# Minibinder design against a Par3/HAL N-terminal domain

The target was a domain from a eukaryotic protein annotated as containing a Par3/HAL N-terminal domain. The binding site ran along one of its helices and took in the neighbouring loops and a short stretch of strand. The binder was a helical minibinder of 93 residues. Nothing was measured in the lab: all structures were predicted, and every effect was judged from the modelled interface.

Target sequence: MKINVHLKEKTFSVSCGSGEQRVIWLAHVALARYDNNFGLELGVPKGLKTDDGEALDPEGIIHEVLEDGQHVWVVLKGFEVNPIKVSNN

Starting binder sequence: MSYEEELEEMVFKMSLKELIEFLKVFKKYMKDFEEDAELIQEMIDFLEEKIEEEESEEKVEKIKIRLSNLLKSMVDLLVKNGKEDEVEKILNR

Predicted complex (target, then binder):
Amino acid sequence: MKINVHLKEKTFSVSCGSGEQRVIWLAHVALARYDNNFGLELGVPKGLKTDDGEALDPEGIIHEVLEDGQHVWVVLKGFEVNPIKVSNN
Amino acid sequence: MSYEEELEEMVFKMSLKELIEFLKVFKKYMKDFEEDAELIQEMIDFLEEKIEEEESEEKVEKIKIRLSNLLKSMVDLLVKNGKEDEVEKILNR
């Protein structure tokens, strides 16, 4: 089972076997492979979202909530405020 | 204390040299999970490079946070596959 993980400008095809890992594991793998510095400058991942913008449960199980070949986008804990508007949550 | 809380506490108490040895042990218990075993080896290689560089305490803390989160996911994988005895050996119980 492979998931296409988007992290900033890069996309990683992450193999997860039968997909028994937690969803957040995908973000950690993408960060580890992002650069030669284990993605440390990007901070800690908050979670992932689908192409329609729905936030996934970071503790969900990959094969239960995602399909083979699906695309997800890493959401990072913000060093940055949303440049279009500020969230007050 | 949960396995994940105990694992995190152990990781933050270890030096980077101790972490490398811990990860080598952890990798042996993950050999049936090839993707996770490969990720542990990437963590080991990264730490071996960082030991040769004098890293700030702030950077070491960020490294430990990243590693702790990855290892927690692997503990969950072991538990879900009925390998709690292996988790207890990793945690030195």

Each variant was made from, and compared with, the best design so far, called the reference. All mutations were in the binder.

## The surface around target Phe38 and His28

Phe46→Asp with Leu70→Ser was expected to reduce affinity. Binder Phe46 had rested against target Asn37, Phe38 and Leu40, whereas Asp reached only Phe38. At position 70, Ser kept target His28 but lost Phe38. Stripping nonpolar cover from that aromatic ring was a plausible cause, though neither mutation could be blamed separately.

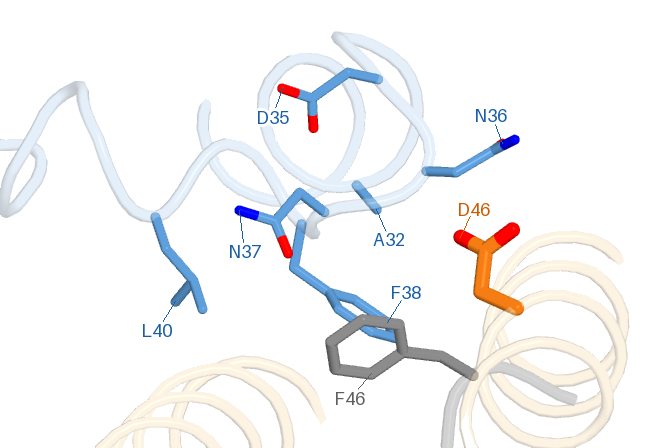
Phe46→Asp near target Asn37, Phe38 and Leu40, with the old side chain gray, the new one orange and target residues blue. Throughout, dashed lines are the polar contacts of just the one model drawn; the text counts only contacts that most of the models share.

Leu39→Thr plus Phe46→Leu left predicted affinity about the same. Position 39 only grazed the target helix with either residue. Leu46 traded target Asn37 and Leu40 for Asn36 but stayed on Phe38, which binder Leu47 now also touched, so a smaller nonpolar residue seemed adequate.

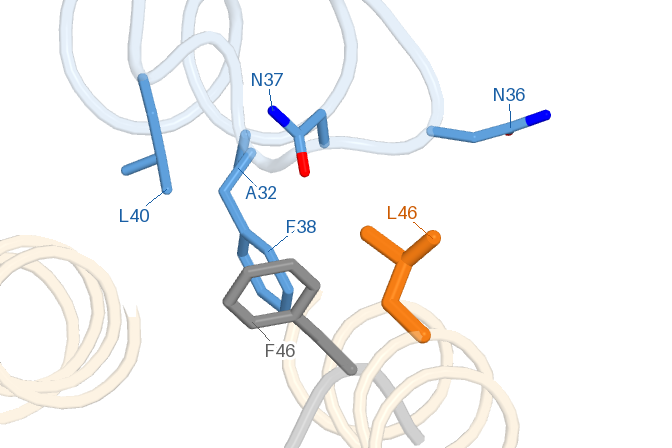
Phe46→Leu beside target Asn36, Asn37, Phe38 and Leu40.

No real change in affinity was expected from Arg66→Val and Asn69→His. Arg66 had hydrogen-bonded to the backbone of target Phe38 and Gly43. Val could not, but it nestled against target Phe38, Leu40 and Phe79, while His69 added target Val44 to the His28 contact. New packing may have offset the lost bonds.

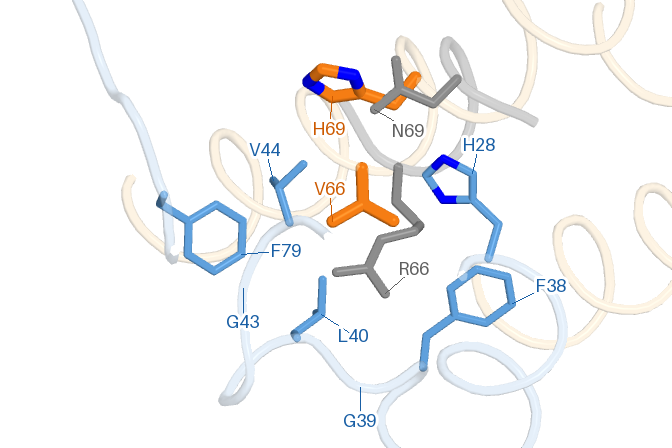
Arg66→Val and Asn69→His among target His28, Phe38, Leu40, Val44 and Phe79.

Asp36→Asn with Phe46→Thr was also predicted to be neutral. Asn36 gave up the hydrogen bonds to target Gln21 and Trp25. Thr46 lay against target Asn36 and Phe38, and binder Leu47 again joined in on Phe38, suggesting that the ring at position 46 was replaceable.

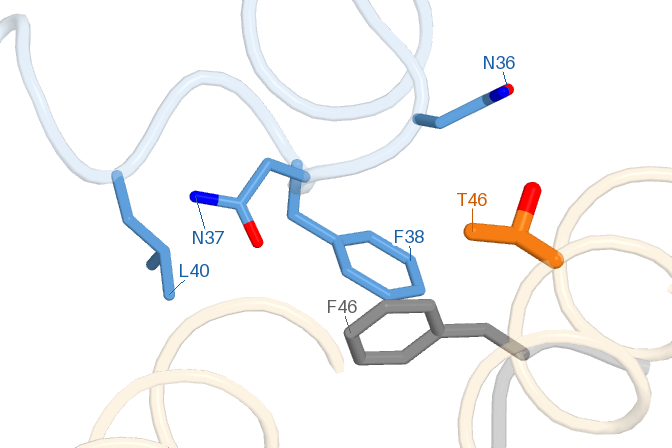
Phe46→Thr near target Asn36, Phe38 and Leu40.

Pairing Ser68→Ala with Leu70→Phe made little difference to expected affinity. Position 68 had no lasting target contact either way, and Phe70 met the same target residues as Leu had, His28 and Phe38.

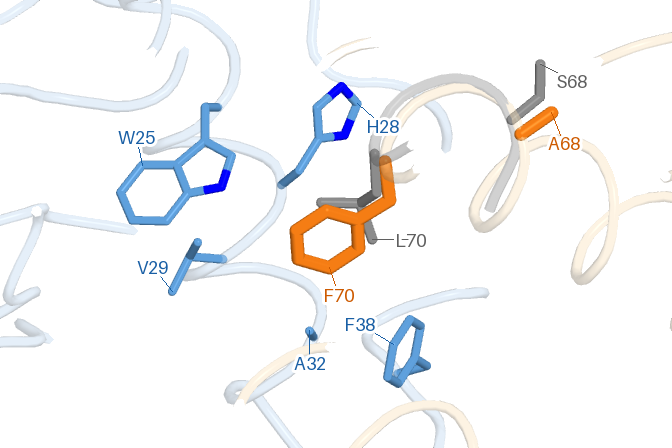
Leu70→Phe and Ser68→Ala, with target Trp25, His28 and Phe38.

## Helix 4 and the flanking target loops

Lys62→Pro and Asp76→Tyr together were expected to leave affinity unchanged. Tyr76 lost the salt bridge to target Arg22 but lay against both that residue and Ile61, perhaps in compensation. Pro62, early in helix 4, only brushed target Leu40, as Lys had, although binder Lys59 lost its contacts nearby.

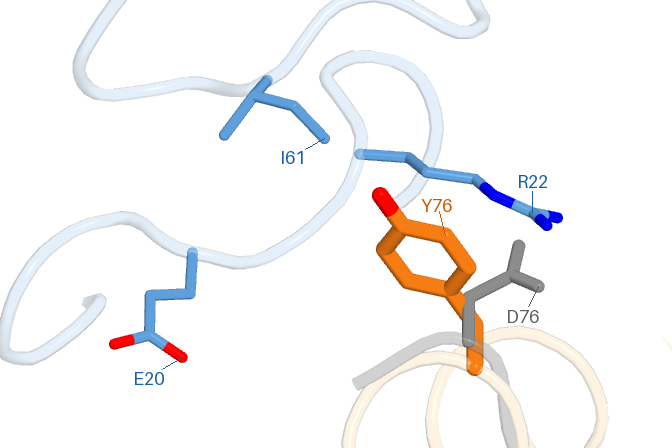
Asp76→Tyr near target Glu20, Arg22 and Ile61.

With Lys62→Tyr and Leu67→Tyr, predicted affinity again held steady. Tyr62 reached target Phe79 and Tyr67 took over the contact with target Phe38, while binder Arg66 lost its hydrogen bond to target Gly43. The extra aromatic bulk brought no evident net benefit.

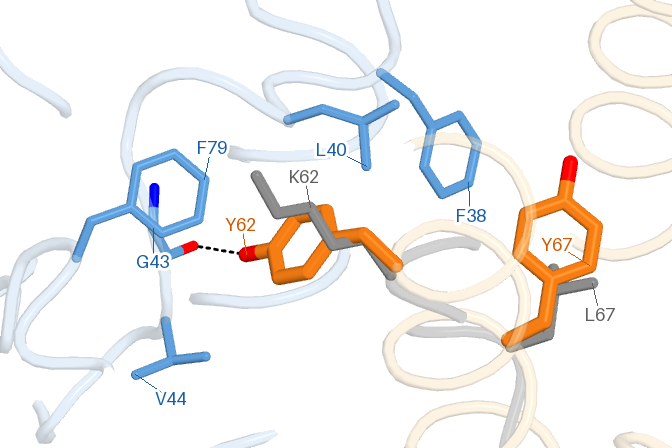
Lys62→Tyr and Leu67→Tyr, with target Phe38, Leu40 and Phe79.

Lys80→Arg, on its own, was expected to enhance affinity greatly, and this variant became the reference. Lys had leaned on target Ile61. Arg instead hydrogen-bonded to the backbone of target Glu20 and lay along Arg22, despite their like charges. Its guanidinium group, a good donor to carbonyl oxygens, may have anchored this end of the helix, though the contacts hardly explained so large a gain.

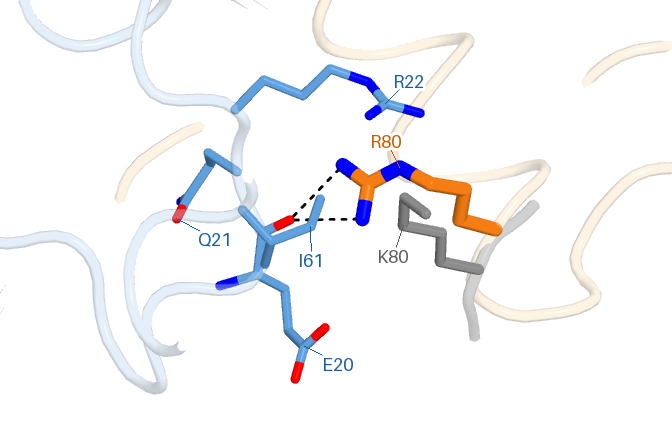
Lys80→Arg among target Glu20, Gln21, Arg22 and Ile61.

## The edge of the target Asn37–Phe38 loop

Lys50→Leu had no appreciable effect on predicted affinity. It removed a hydrogen bond to target Asn37, and Leu found no regular partner. That bond probably contributed little, as is common where water competes.

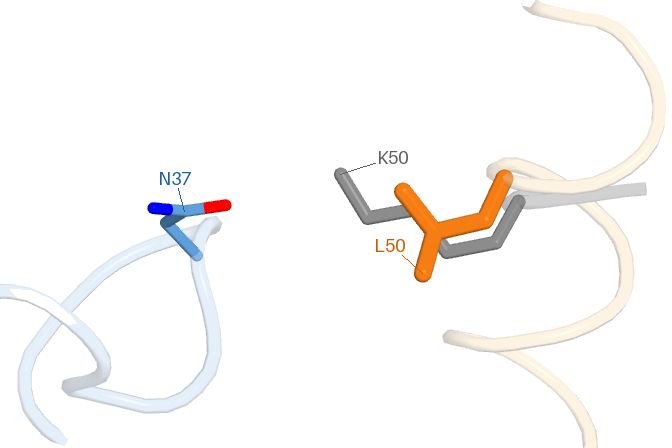
Lys50→Leu beside target Asn37.

Leu67→Val with Met74→Ser was expected to enhance affinity, and both mutations entered the reference. The shorter Val67 no longer reached target Phe38, and position 74 lacked a stable target contact before and after. Elsewhere, binder Glu35 regained its contact with target Trp25, and binder Glu38 formed a salt bridge with target Arg33. The smaller side chains may have let the helices settle differently, but their shares could not be separated.

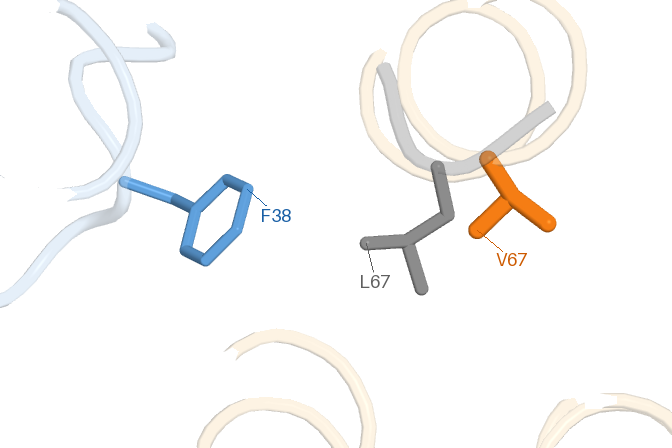
Leu67→Val next to target Phe38.

## The target helix around Trp25

Leu39→Ile and Ser73→Glu left expected affinity much as it was. Ile39 kept target Val29 and exchanged Trp25 for Ala32. Whereas Ser73 had scarcely reached the target, Glu lay against its Ile24 and Trp25 and formed a salt bridge with its Arg22, as did binder Glu4. These additions yielded no net gain.

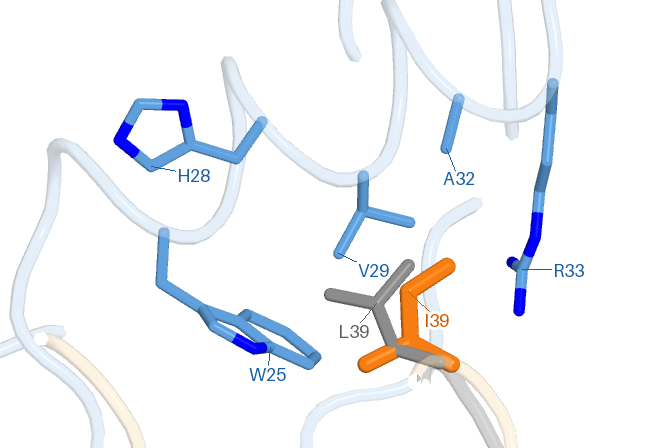
Leu39→Ile facing target Trp25, Val29 and Ala32.

A large reduction in affinity was expected from Leu39→Trp with Glu58→Ile. Trp39 added target His28 to the existing Trp25 and Val29 contacts, while position 58 stayed clear of the target. Binder Arg80 lost a salt bridge it had been making with target Glu20. Since Thr and Ile had been tolerated at position 39, the bulky indole may have wedged the helices apart, although Ile58 could also have contributed.

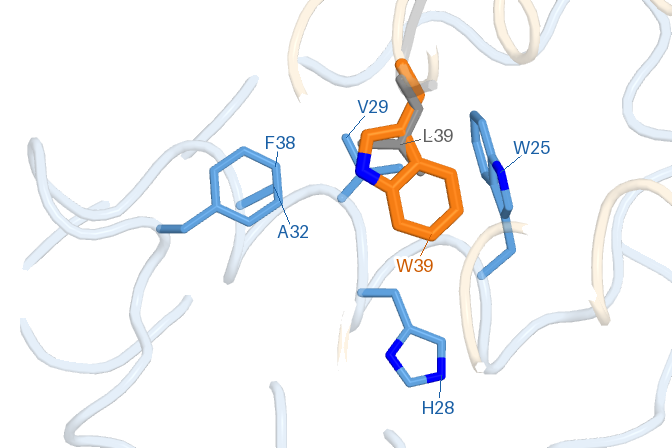
Leu39→Trp against target Trp25, His28 and Val29.

Combining Leu70→Phe with Ser73→Glu was expected to enhance affinity, giving a new reference. Leu70 had by then lost steady contact with the target, and Phe reached its Trp25 and His28. Glu73 again touched target Ile24 and Trp25 and joined binder Glu4 in pairing with target Arg22, while binder Asp36 lost its hydrogen bonds. Each mutation had appeared earlier in a neutral variant, so the gain probably depended on their combination or the surrounding sequence.

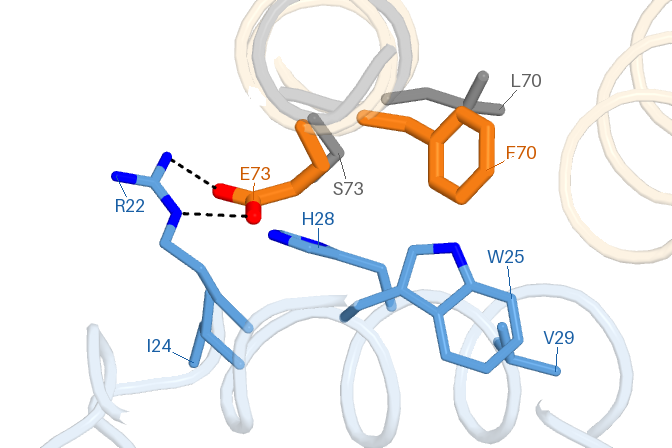
Ser73→Glu and Leu70→Phe along target Arg22, Ile24, Trp25 and His28.

## Helix 4 from target Glu20 to His28

Reverting with Arg80→Lys was predicted to leave affinity essentially intact, and the reference kept Arg. Lys now made the same hydrogen bond to the backbone of target Glu20, which it had not done in the starting design. The bond therefore seemed to matter more than which basic residue supplied it.

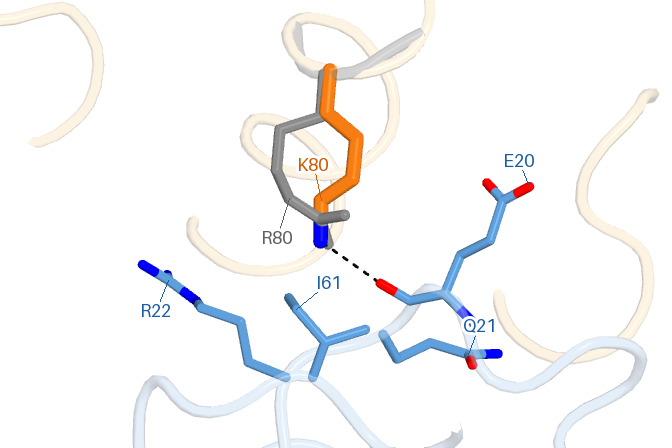
Arg80→Lys near target Glu20 and Arg22.

Met1→Gln with Asn69→Pro was expected to reduce affinity sharply. Position 1 lay off the interface, and position 69 only skimmed target His28 before and after. However, binder Glu4 and Glu73 both lost their salt bridges to target Arg22. Proline cannot donate a backbone hydrogen bond and may have distorted the middle of helix 4.

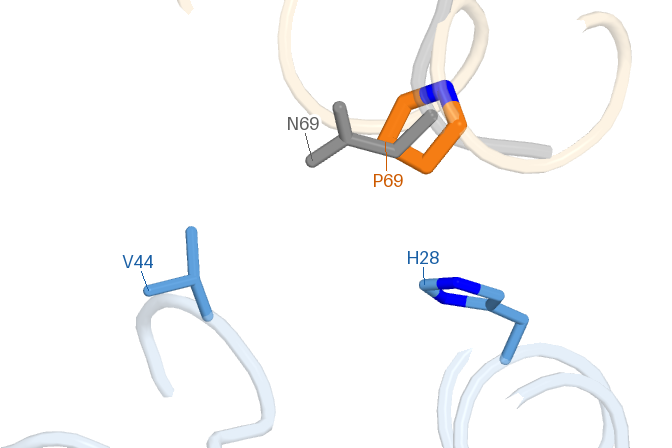
Asn69→Pro beside target His28 and Val44.

Asn69→Pro with Asp76→Asn likewise caused a steep fall in expected affinity. Pro69 pressed on target His28, Asn76 touched target Arg22 without a salt bridge, and binder Glu73 slipped off target Ile24. Proline was common to both variants, and losing the charge at position 76 had been tolerated with Tyr, so helix distortion was the likelier cause.

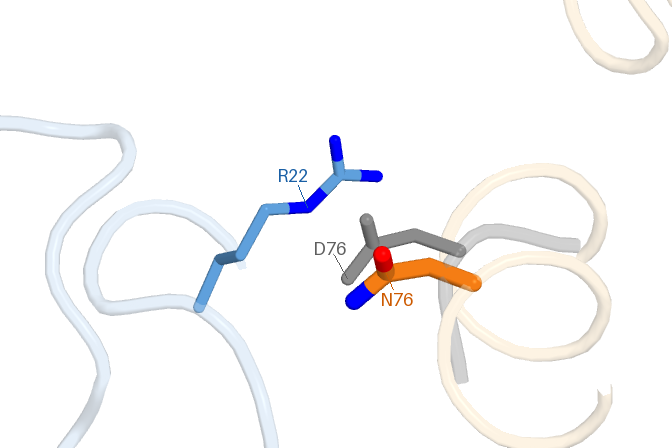
Asp76→Asn next to target Arg22.

## The periphery

Glu61→Arg plus Lys83→Arg was expected neither to enhance nor to reduce affinity. Neither position engaged the target consistently, even with the charge reversed at 61.

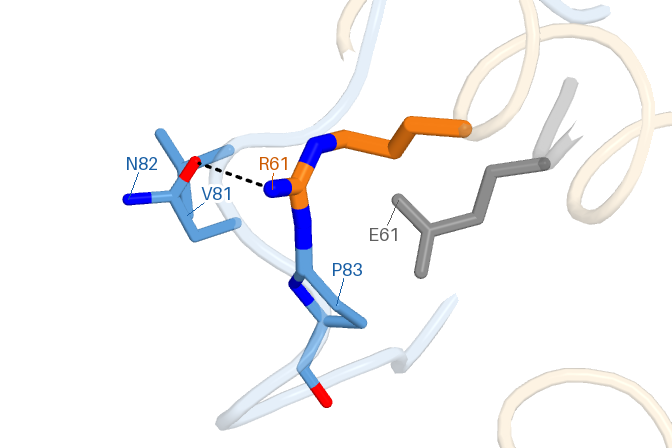
Glu61→Arg, with target Val81, Asn82 and Pro83.

Predicted affinity barely moved with Ile51→Ala and Lys59→Glu. Position 51 stayed out of contact. Lys59 had hydrogen-bonded to target Asn37 and rested on Leu40, whereas Glu only grazed them, again suggesting that bonds to Asn37 were dispensable.

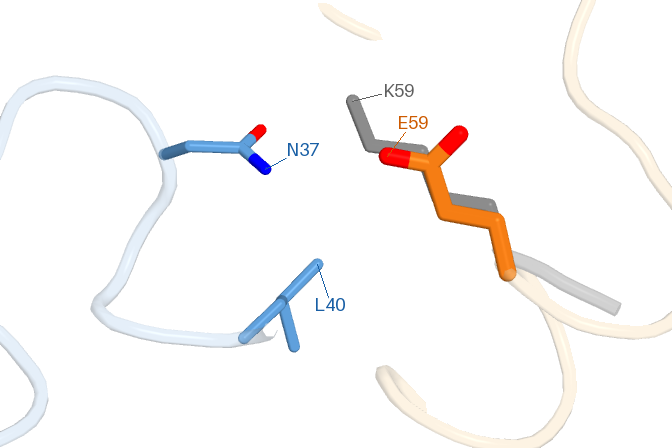
Lys59→Glu near target Asn37 and Leu40.

Arg93→Gln made no meaningful difference to expected affinity. This C-terminal residue had no persistent target contact in either form.

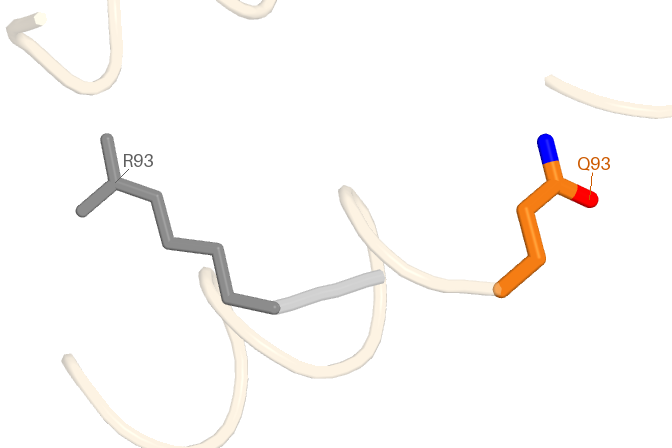
Arg93→Gln, with the old binder laid onto the new pose and no target residue close enough to draw.

## The complete interface

The best design carried Leu67→Val, Leu70→Phe, Ser73→Glu, Met74→Ser and Lys80→Arg, all in helix 4. Its interface was modelled with confidence, and its expected affinity was far above that of the starting binder.

Final binder sequence: MSYEEELEEMVFKMSLKELIEFLKVFKKYMKDFEEDAELIQEMIDFLEEKIEEEESEEKVEKIKIRVSNFLKESVDLLVRNGKEDEVEKILNR

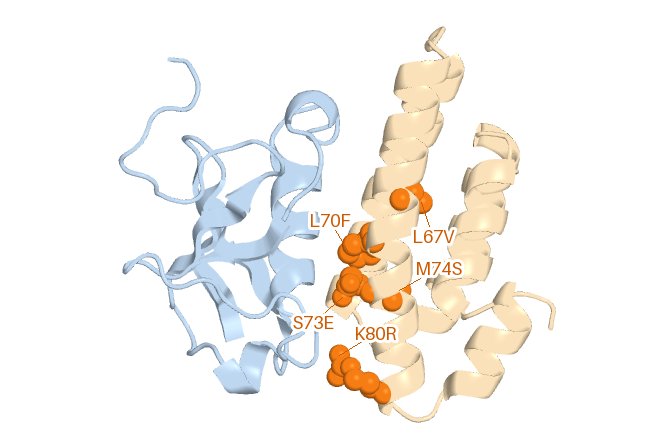
The final complex, with the target pale blue, the binder pale orange and side chains that differ from the start as orange spheres.

## What the target wants

The predictions favored a basic residue at binder position 80 that hydrogen-bonded to the backbone of target Glu20, with Arg the safer choice. They also favored Phe70 against target Trp25 and His28 together with Glu73, which joined binder Glu4 and Asp76 around target Arg22. Small residues at 67 and 74 were favored as a pair.

On the other side, binder Met43, Phe46, Ile63 and Arg66 covered target Phe38 and Leu40, with smaller uncharged residues tolerated at 46 and 66. Binder Glu38 and Glu42 paired with target Arg33, and Glu35 met the strand, though none of these three was mutated. A modest side chain suited position 39, facing target Val29, while hydrogen bonds to target Asn37 appeared optional.

The predictions argued against proline at 69, in the middle of helix 4. Less certainly, they disfavored Trp at 39 and the combination of Asp46 with Ser70.